# Reshaping a minibinder against a Devosia DUF2267 protein

The surface that the binder covered on its target, a DUF2267 domain-containing protein from Devosia, was built from helices and adjoining loops. It mixed aromatic and aliphatic side chains with charged ones. The 80-residue minibinder lay against it with two helices.

Target sequence: MTRHSPFDAAIDDGNIWLKATAEKLHLDDSRLAYPALRAALHALRDRLPPEAAVHLSAQLPMIVRGLFFEGWKMAGKPTPDNTVEEFCERLAGELPPNYQRNPKMVAEAVFDVVWQKLDPGETAKVIDHFPKGLRQLWPSIARRESA

Starting binder: MKKKKKFSKKERKRKEKFLKELQEDLELWKQLQKDFEEYVKENPDGDPELYKLIRKWFRDYIKALEEAIKKIKKELKESQ

The predicted pose of the binder on its target:
């Protein structure tokens, strides 16, 4: 039995993010949320300029930050998506075939988790990097941030 | 070539700050990678698939940081 280590805490935080994602997607098994969390975090990371992605990641628990940067390459970032359809098509490319929630639901759920768990001021800076057409993926309260 | 613009003094300072942040993050993650291997030794009953995944994440991010640092150093050198 391990003591309470930083890695134990980090793994617990990862499970908390999976559970939160599953709840927002109405999934009975939090393990089913992993592909959704992964795909949406990767699409978010890649839609940001690399400096903004690194600054956002500083707020993520260690395990979530590890997932966030899995396979990350700075070249070609930010991705050129300007519409919900374009962004969701890229996100869908990282989801398993026949995933039981559509990509827009996945983006909205994970962005809601990001909003709920991270500093509102820092999340507002992230949203500012999104074109107007993509900001609808974020919770309406997050788009007002300082209201 | 494709990169024709010199950095303003403000842009150069911003890039130098980002480079320093990446270098500090690389140092941190290399240390966390070593600490993680000690954790695995102390926790042999843990999930081996999770350990494998976390090792991949350390390797991927450290490589990405090294590549980013190299690229930004090159950009700063070429803009003088």
């Amino acid at each position: 039995m391990t003591r309470h280590s930083p890695f134990d805490a980090a793994i617990d935080d990862g499970n908390i993010w999976l559970k939160a994602t599953a709840e927002k997607l109405h999934l009975d098994d939090s393990r089913l949320a992993y592909p959704a969390l992964r795909a949406a975090l990767h699409a978010l990371r890649d839609r940001l300029p690399p400096e903004a992605a690194v600054h956002l990641s500083a707020q993520l628990p260690m395990i979530v930050r590890g997932l966030f940067f899995e396979g990350w390459k700075m070249a070609g970032k930010p991705t050129p998506d300007n519409t919900v359809e374009e962004f969701c098509e890229r996100l869908a490319g990282e989801l398993p075939p026949n995933y039981q929630r559509n990509p827009k639901m996945v983006a909205e759920a994970v962005f809601d988790v990001v909003w709920q768990k991270l500093d509102p001021g820092e999340t507002a800076k992230v949203i500012d990097h999104f074109p107007k057409g993509l900001r609808q993926l974020w919770p309406s309260i997050a788009r007002r941030e300082s209201a | 070539m494709k990169k024709k613009k010199k950095f303003s003094k403000k842009e150069r300072k911003r890039k130098e700050k980002f480079l320093k942040e990446l270098q500090e993050d690389l140092e941190l993650w290399k240390q966390l990678q070593k600490d993680f291997e000690e954790y695995v030794k102390e926790n042999p009953d843990g999930d081996p698939e999770l350990y494998k995944l976390i090792r991949k994440w350390f390797r991927d991010y450290i490589k990405a940081l090294e590549e980013a640092i190299k690229k930004i150093k090159k950009e700063l050198k070429e803009s003088q």

All structures and changes in binding described here were computational predictions, unconfirmed by measurement. Each candidate carried one or more swaps and was compared with the incumbent, the best design up to that point.

## W29Q

W29Q, in the binder's first helix, was predicted to weaken binding. Tryptophan had packed against target Arg65, which glutamine only grazed. A flat ring can lie along an arginine side chain, and losing that surface probably explained the cost.

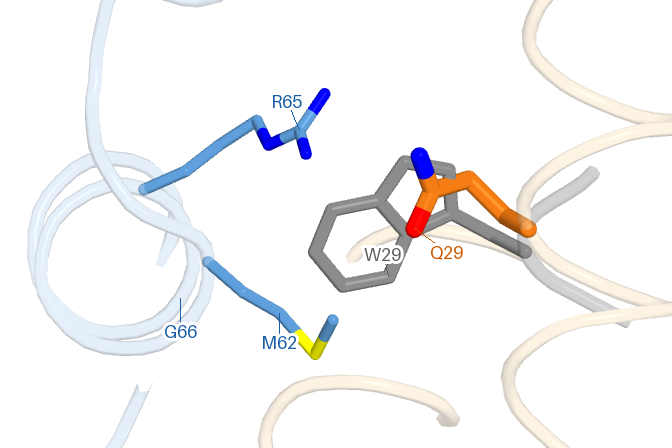
W29Q near target Met62, Arg65 and Gly66, with the old side chain gray, the new one orange and target residues blue. The close-ups each come from a single predicted structure, whose polar contacts are dashed; the text counts only contacts that most of the models share.

## W57I/K71Y/I72L

With W57I/K71Y/I72L in the second helix, predicted affinity rose, and this candidate became the incumbent. Binder Ile57 kept the tryptophan's contacts with target Ile63 and Gly66 but gave up Leu67 and Glu70. Binder Tyr71 packed on target Met74 and Ala75, where lysine had made no steady contact, while position 72 made none before or after. The added nonpolar packing may have helped, but the swaps could not be credited separately.

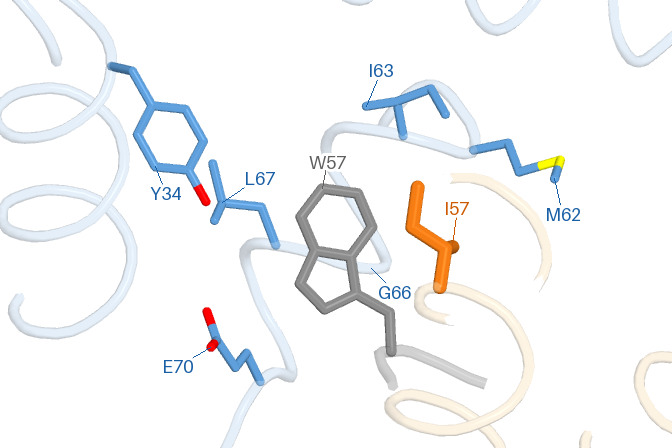
W57I among target Tyr34, Met62, Ile63, Gly66, Leu67 and Glu70.

## A64G

The second-helix swap A64G was predicted to destabilize the complex. Alanine had rested on target Phe69, whereas glycine merely brushed target Trp72. Binder Arg14 also lost its packing on target Glu51. Removing the methyl group probably cost both a close fit and some helix stability.

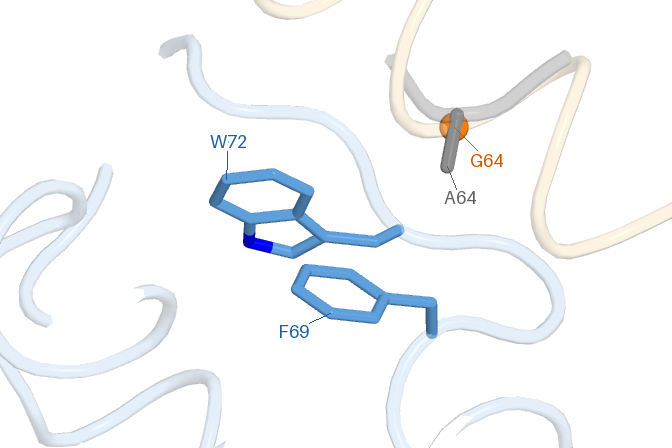
A64G beside target Phe69 and Trp72.

## F36R/E67K

The modelled interface deteriorated with F36R/E67K. Binder Arg36, in the first helix, still packed on target Phe7, but offered a flexible, charged chain in place of an aromatic partner. Binder Lys67 lost the glutamate's faint contacts with target Trp72 and Lys73. Either swap could have been responsible.

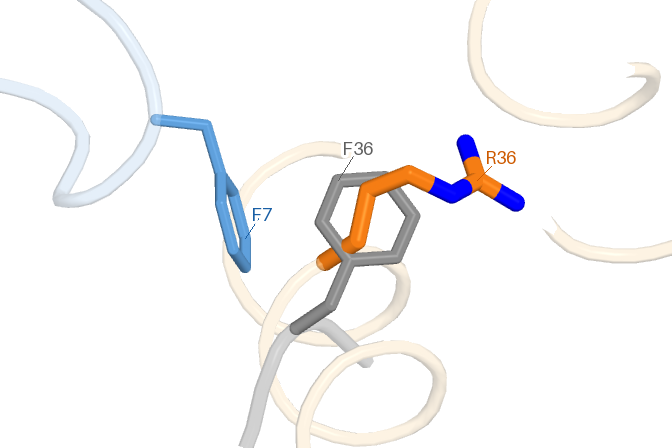
F36R next to target Phe7.

## Y61G

Y61G, in the second helix, was predicted to strengthen binding and was carried forward. Tyrosine had packed on target Arg65 and Phe69, while glycine scarcely reached Phe69. Binder Trp29 gained packing on target Phe69 and lost it on Met62. Although glycine usually suits helices poorly, removing the bulky ring may have let neighboring side chains settle better.

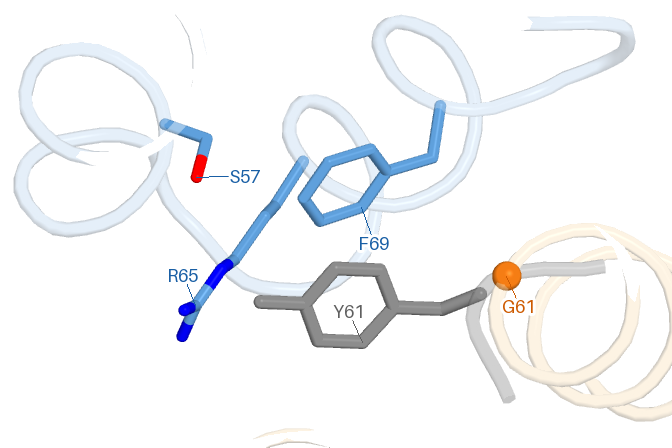
Y61G near target Ser57, Arg65 and Phe69.

## W29H

Predicted affinity rose with W29H, making this candidate the incumbent. Histidine kept the tryptophan's packing on target Arg65 and Phe69. Along the first helix, binder Leu22, Asp25 and Leu32 gained contacts with target Trp72, Phe69 and Met62, respectively, while the second helix lost some packing. The smaller ring plausibly preserved a flat face for the arginine while letting the first helix sit closer.

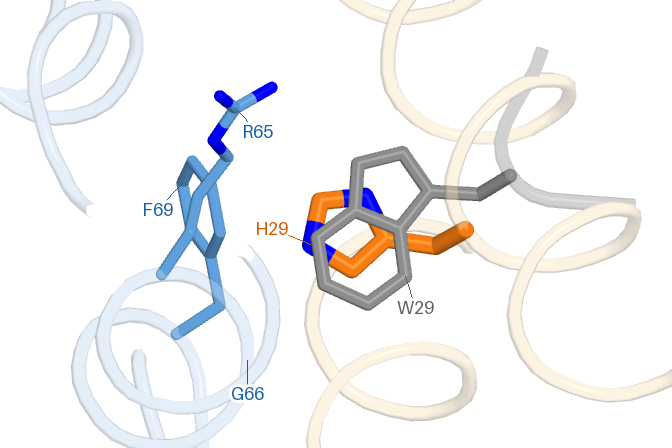
W29H against target Arg65, Gly66 and Phe69.

## F36V

F36V was predicted to weaken binding sharply. Valine still touched target Phe7, but binder Phe58 lost that residue and packed on target Ile63, and binder Tyr39 lost target Ile11. The phenylalanine at position 36 seemed to organize a nonpolar cluster that a short, branched side chain could not support.

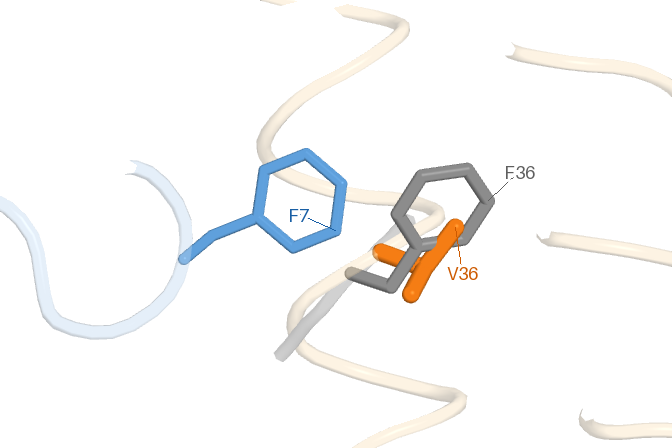
F36V beside target Phe7.

## L28I/F36I

The first-helix pair L28I/F36I was predicted to be strongly deleterious. Binder position 28 only skimmed target Arg65 with either side chain. Binder Ile36 touched target Phe7, but binder Phe58 and Tyr39 lost the same contacts as with valine. That repetition pointed to position 36, although a contribution from L28I could not be excluded.

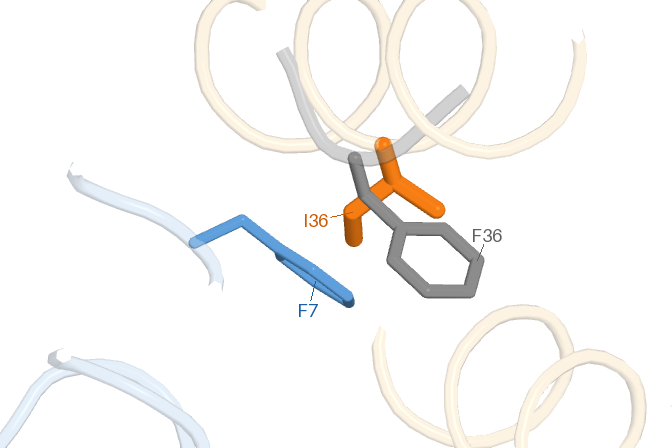
F36I beside target Phe7.

## K56I

K56I, in the second helix, was predicted to be neutral, so the incumbent stayed. Lysine had formed a salt bridge with target Glu70, and isoleucine made no steady target contact. The bridge apparently added little, as often happens when charges can pair with water instead.

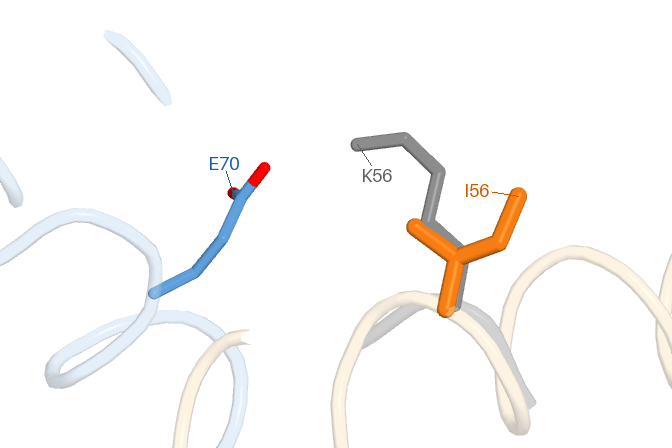
K56I near target Glu70.

## H29D

Predicted affinity fell with H29D. Aspartate formed a salt bridge with target Arg65 but gave up histidine's packing on Arg65 and Phe69. The contacts that binder Leu22, Asp25 and Leu32 had gained with W29H also disappeared. Charge pairing and some new packing elsewhere apparently did not make up for the ring.

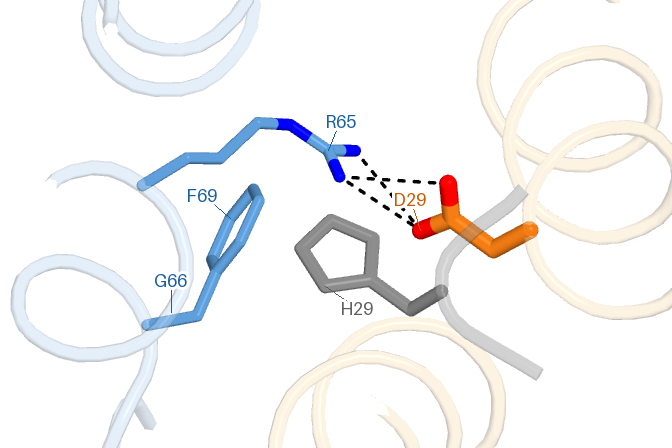
H29D near target Arg65, Gly66 and Phe69.

## Y39W

The modelled interface deteriorated markedly with Y39W, in the first helix. Tyrosine had packed on target Phe7, Asp8 and Ile11 and hydrogen-bonded to Asp8. Tryptophan touched only target Ser5 and Phe7, and farther away the helix lost packing on target Phe69 and Trp72. The larger ring, lacking the hydroxyl, may have disturbed how the whole helix sat.

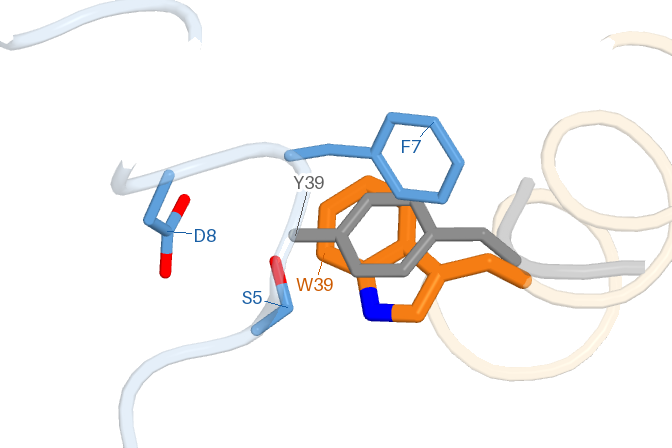
Y39W near target Ser5, Phe7 and Asp8, with the old binder laid onto the new pose.

## D35N/D60E/A64V

Together, D35N/D60E/A64V were predicted to destabilize the complex. Binder Asn35 had only a glancing contact with target Phe7, where aspartate had packed. Binder Glu60 still placed a negative charge near target Glu70. Binder Val64 kept alanine's contact with target Trp72 but lost Gly71. Valine may have fitted this loop poorly, though its effect was not isolated.

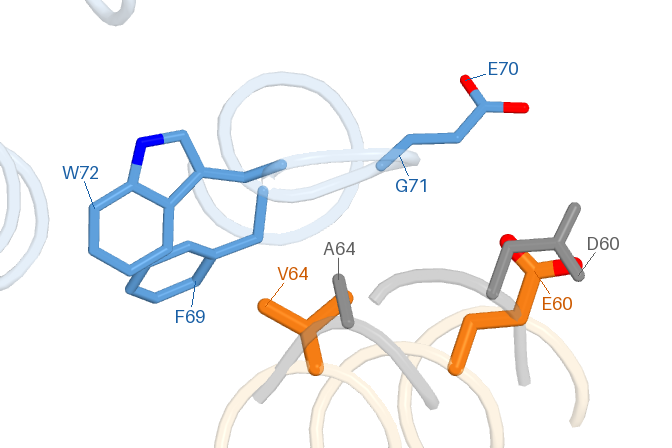
A64V and D60E near target Phe69, Glu70, Gly71 and Trp72.

## Y71E

Y71E was predicted to be deleterious. Tyrosine had covered target Met74 and Ala75, and glutamate made no steady contact. A carboxylate offers little to such a nonpolar patch, so the result supported a useful role for the tyrosine introduced earlier.

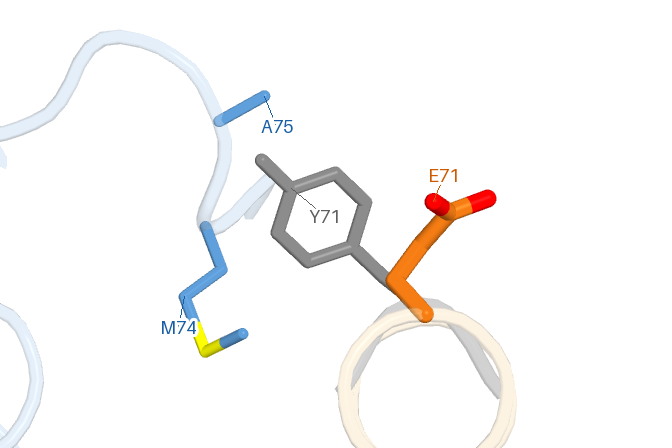
Y71E beside target Met74 and Ala75.

## Y39M

With Y39M, predicted affinity fell. Methionine packed on target Ser5 and Phe7 but lost tyrosine's contact with Ile11 and its hydrogen bond to Asp8. As with tryptophan, nonpolar bulk seemed insufficient without the tyrosine's shape and hydroxyl.

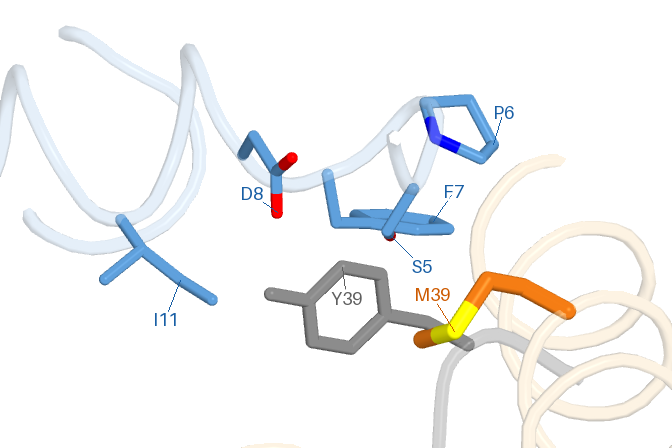
Y39M near target Ser5, Pro6, Phe7, Asp8 and Ile11.

## I57W/Y71I

I57W/Y71I was predicted to destabilize the complex severely. Binder Trp57 kept isoleucine's contacts with target Gly66 and Leu67, added Tyr34, Ile63 and Glu70, and hydrogen-bonded to Tyr34. Binder Ile71 kept target Met74 but lost Ala75, and the first helix lost packing on target Phe69 and Trp72. Neither swap could be blamed alone, but richer contacts at one position had not produced a better modelled interface.

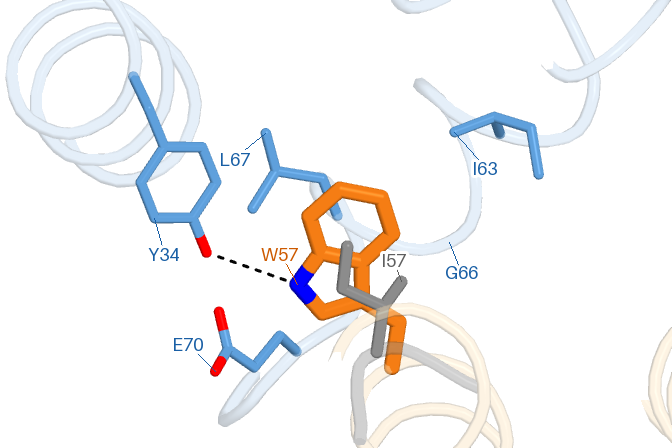
I57W among target Tyr34, Ile63, Gly66, Leu67 and Glu70.

## F18L/D25L

The first-helix pair F18L/D25L was predicted to be beneficial and became the incumbent. Binder Leu18 retained the phenylalanine's packing on target Pro50, Glu51, Val54 and Met74. Binder Leu25 met target Phe69 as aspartate had, but with a nonpolar side chain better suited to an aromatic face. Binder His29 also lost target Phe69 and gained a hydrogen bond to Arg65. Replacing the charge was a plausible source of the gain, although neither swap was tested alone.

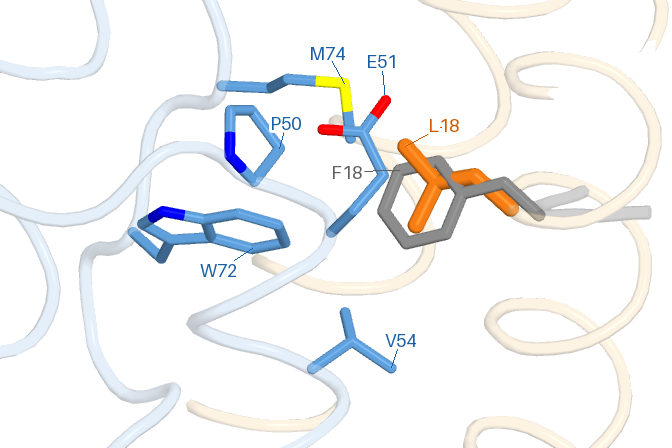
F18L among target Pro50, Glu51, Val54, Trp72 and Met74.

## Y39V

Y39V was predicted to weaken binding. Valine reached only target Phe7, giving up tyrosine's packing on Ser5, Asp8 and Ile11 and the hydrogen bond to Asp8. It was probably too short to span this patch, and it had no hydrogen-bond donor on its side chain.

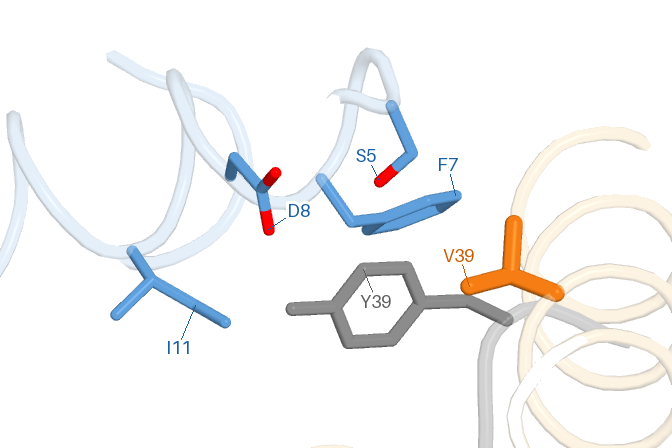
Y39V near target Ser5, Phe7, Asp8 and Ile11.

## H29E

The modelled interface deteriorated with H29E. Glutamate exchanged histidine's packing and hydrogen bond with target Arg65 for a salt bridge. As with aspartate, an opposite charge appeared to serve this arginine less well than a compact ring.

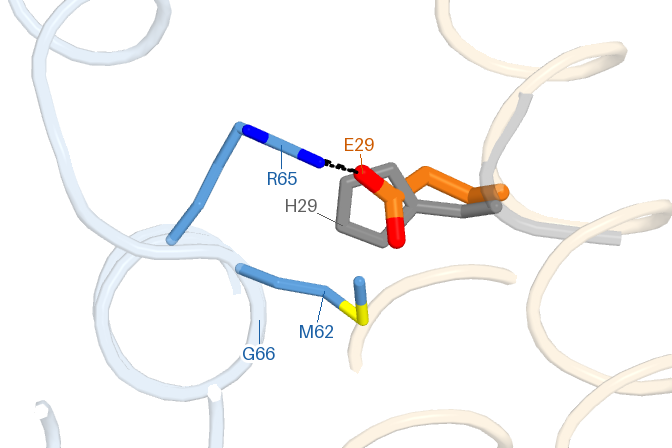
H29E near target Met62, Arg65 and Gly66.

## The final design

The best design carried F18L/D25L/W29H/W57I/Y61G/K71Y/I72L. Its predicted binding was far stronger than that of the starting binder, and its interface was modelled with confidence.

Final binder: MKKKKKFSKKERKRKEKLLKELQELLELHKQLQKDFEEYVKENPDGDPELYKLIRKIFRDGIKALEEAIKYLKKELKESQ

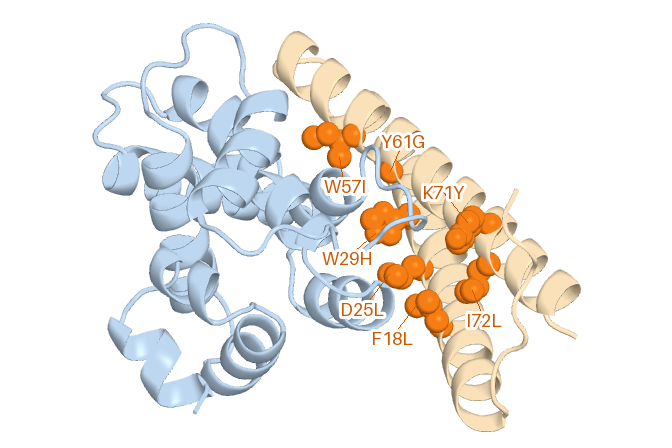
The final complex, with the target pale blue, the binder pale orange and side chains that differ from the start as orange spheres.

## What this target wanted from a binder

The predictions favored an aromatic cluster around target Phe7, formed by binder Phe36, Tyr39 and Phe58. Position 36 did best as phenylalanine, with large predicted losses in both candidates carrying a branched aliphatic residue there. Position 39 did best as tyrosine, which reached target Ile11 and hydrogen-bonded to Asp8, unlike tryptophan, methionine or valine.

Around target Arg65 and Phe69, the predictions favored compact side chains: histidine at binder position 29, glycine at 61 and alanine at 64. Leucines at binder positions 18 and 25 and isoleucine at 57 supplied nonpolar packing, though each arrived alongside other swaps. Binder Tyr71 provided useful cover for target Met74 and Ala75.

The predictions argued against trading packing for charge, as with acidic residues at binder positions 29 and 71, and the salt bridge from binder Lys56 appeared dispensable. They also discouraged glycine at binder position 64 and extra bulk at 39. Overall, they favored side chains that fitted their own patch while leaving room for their neighbors to pack.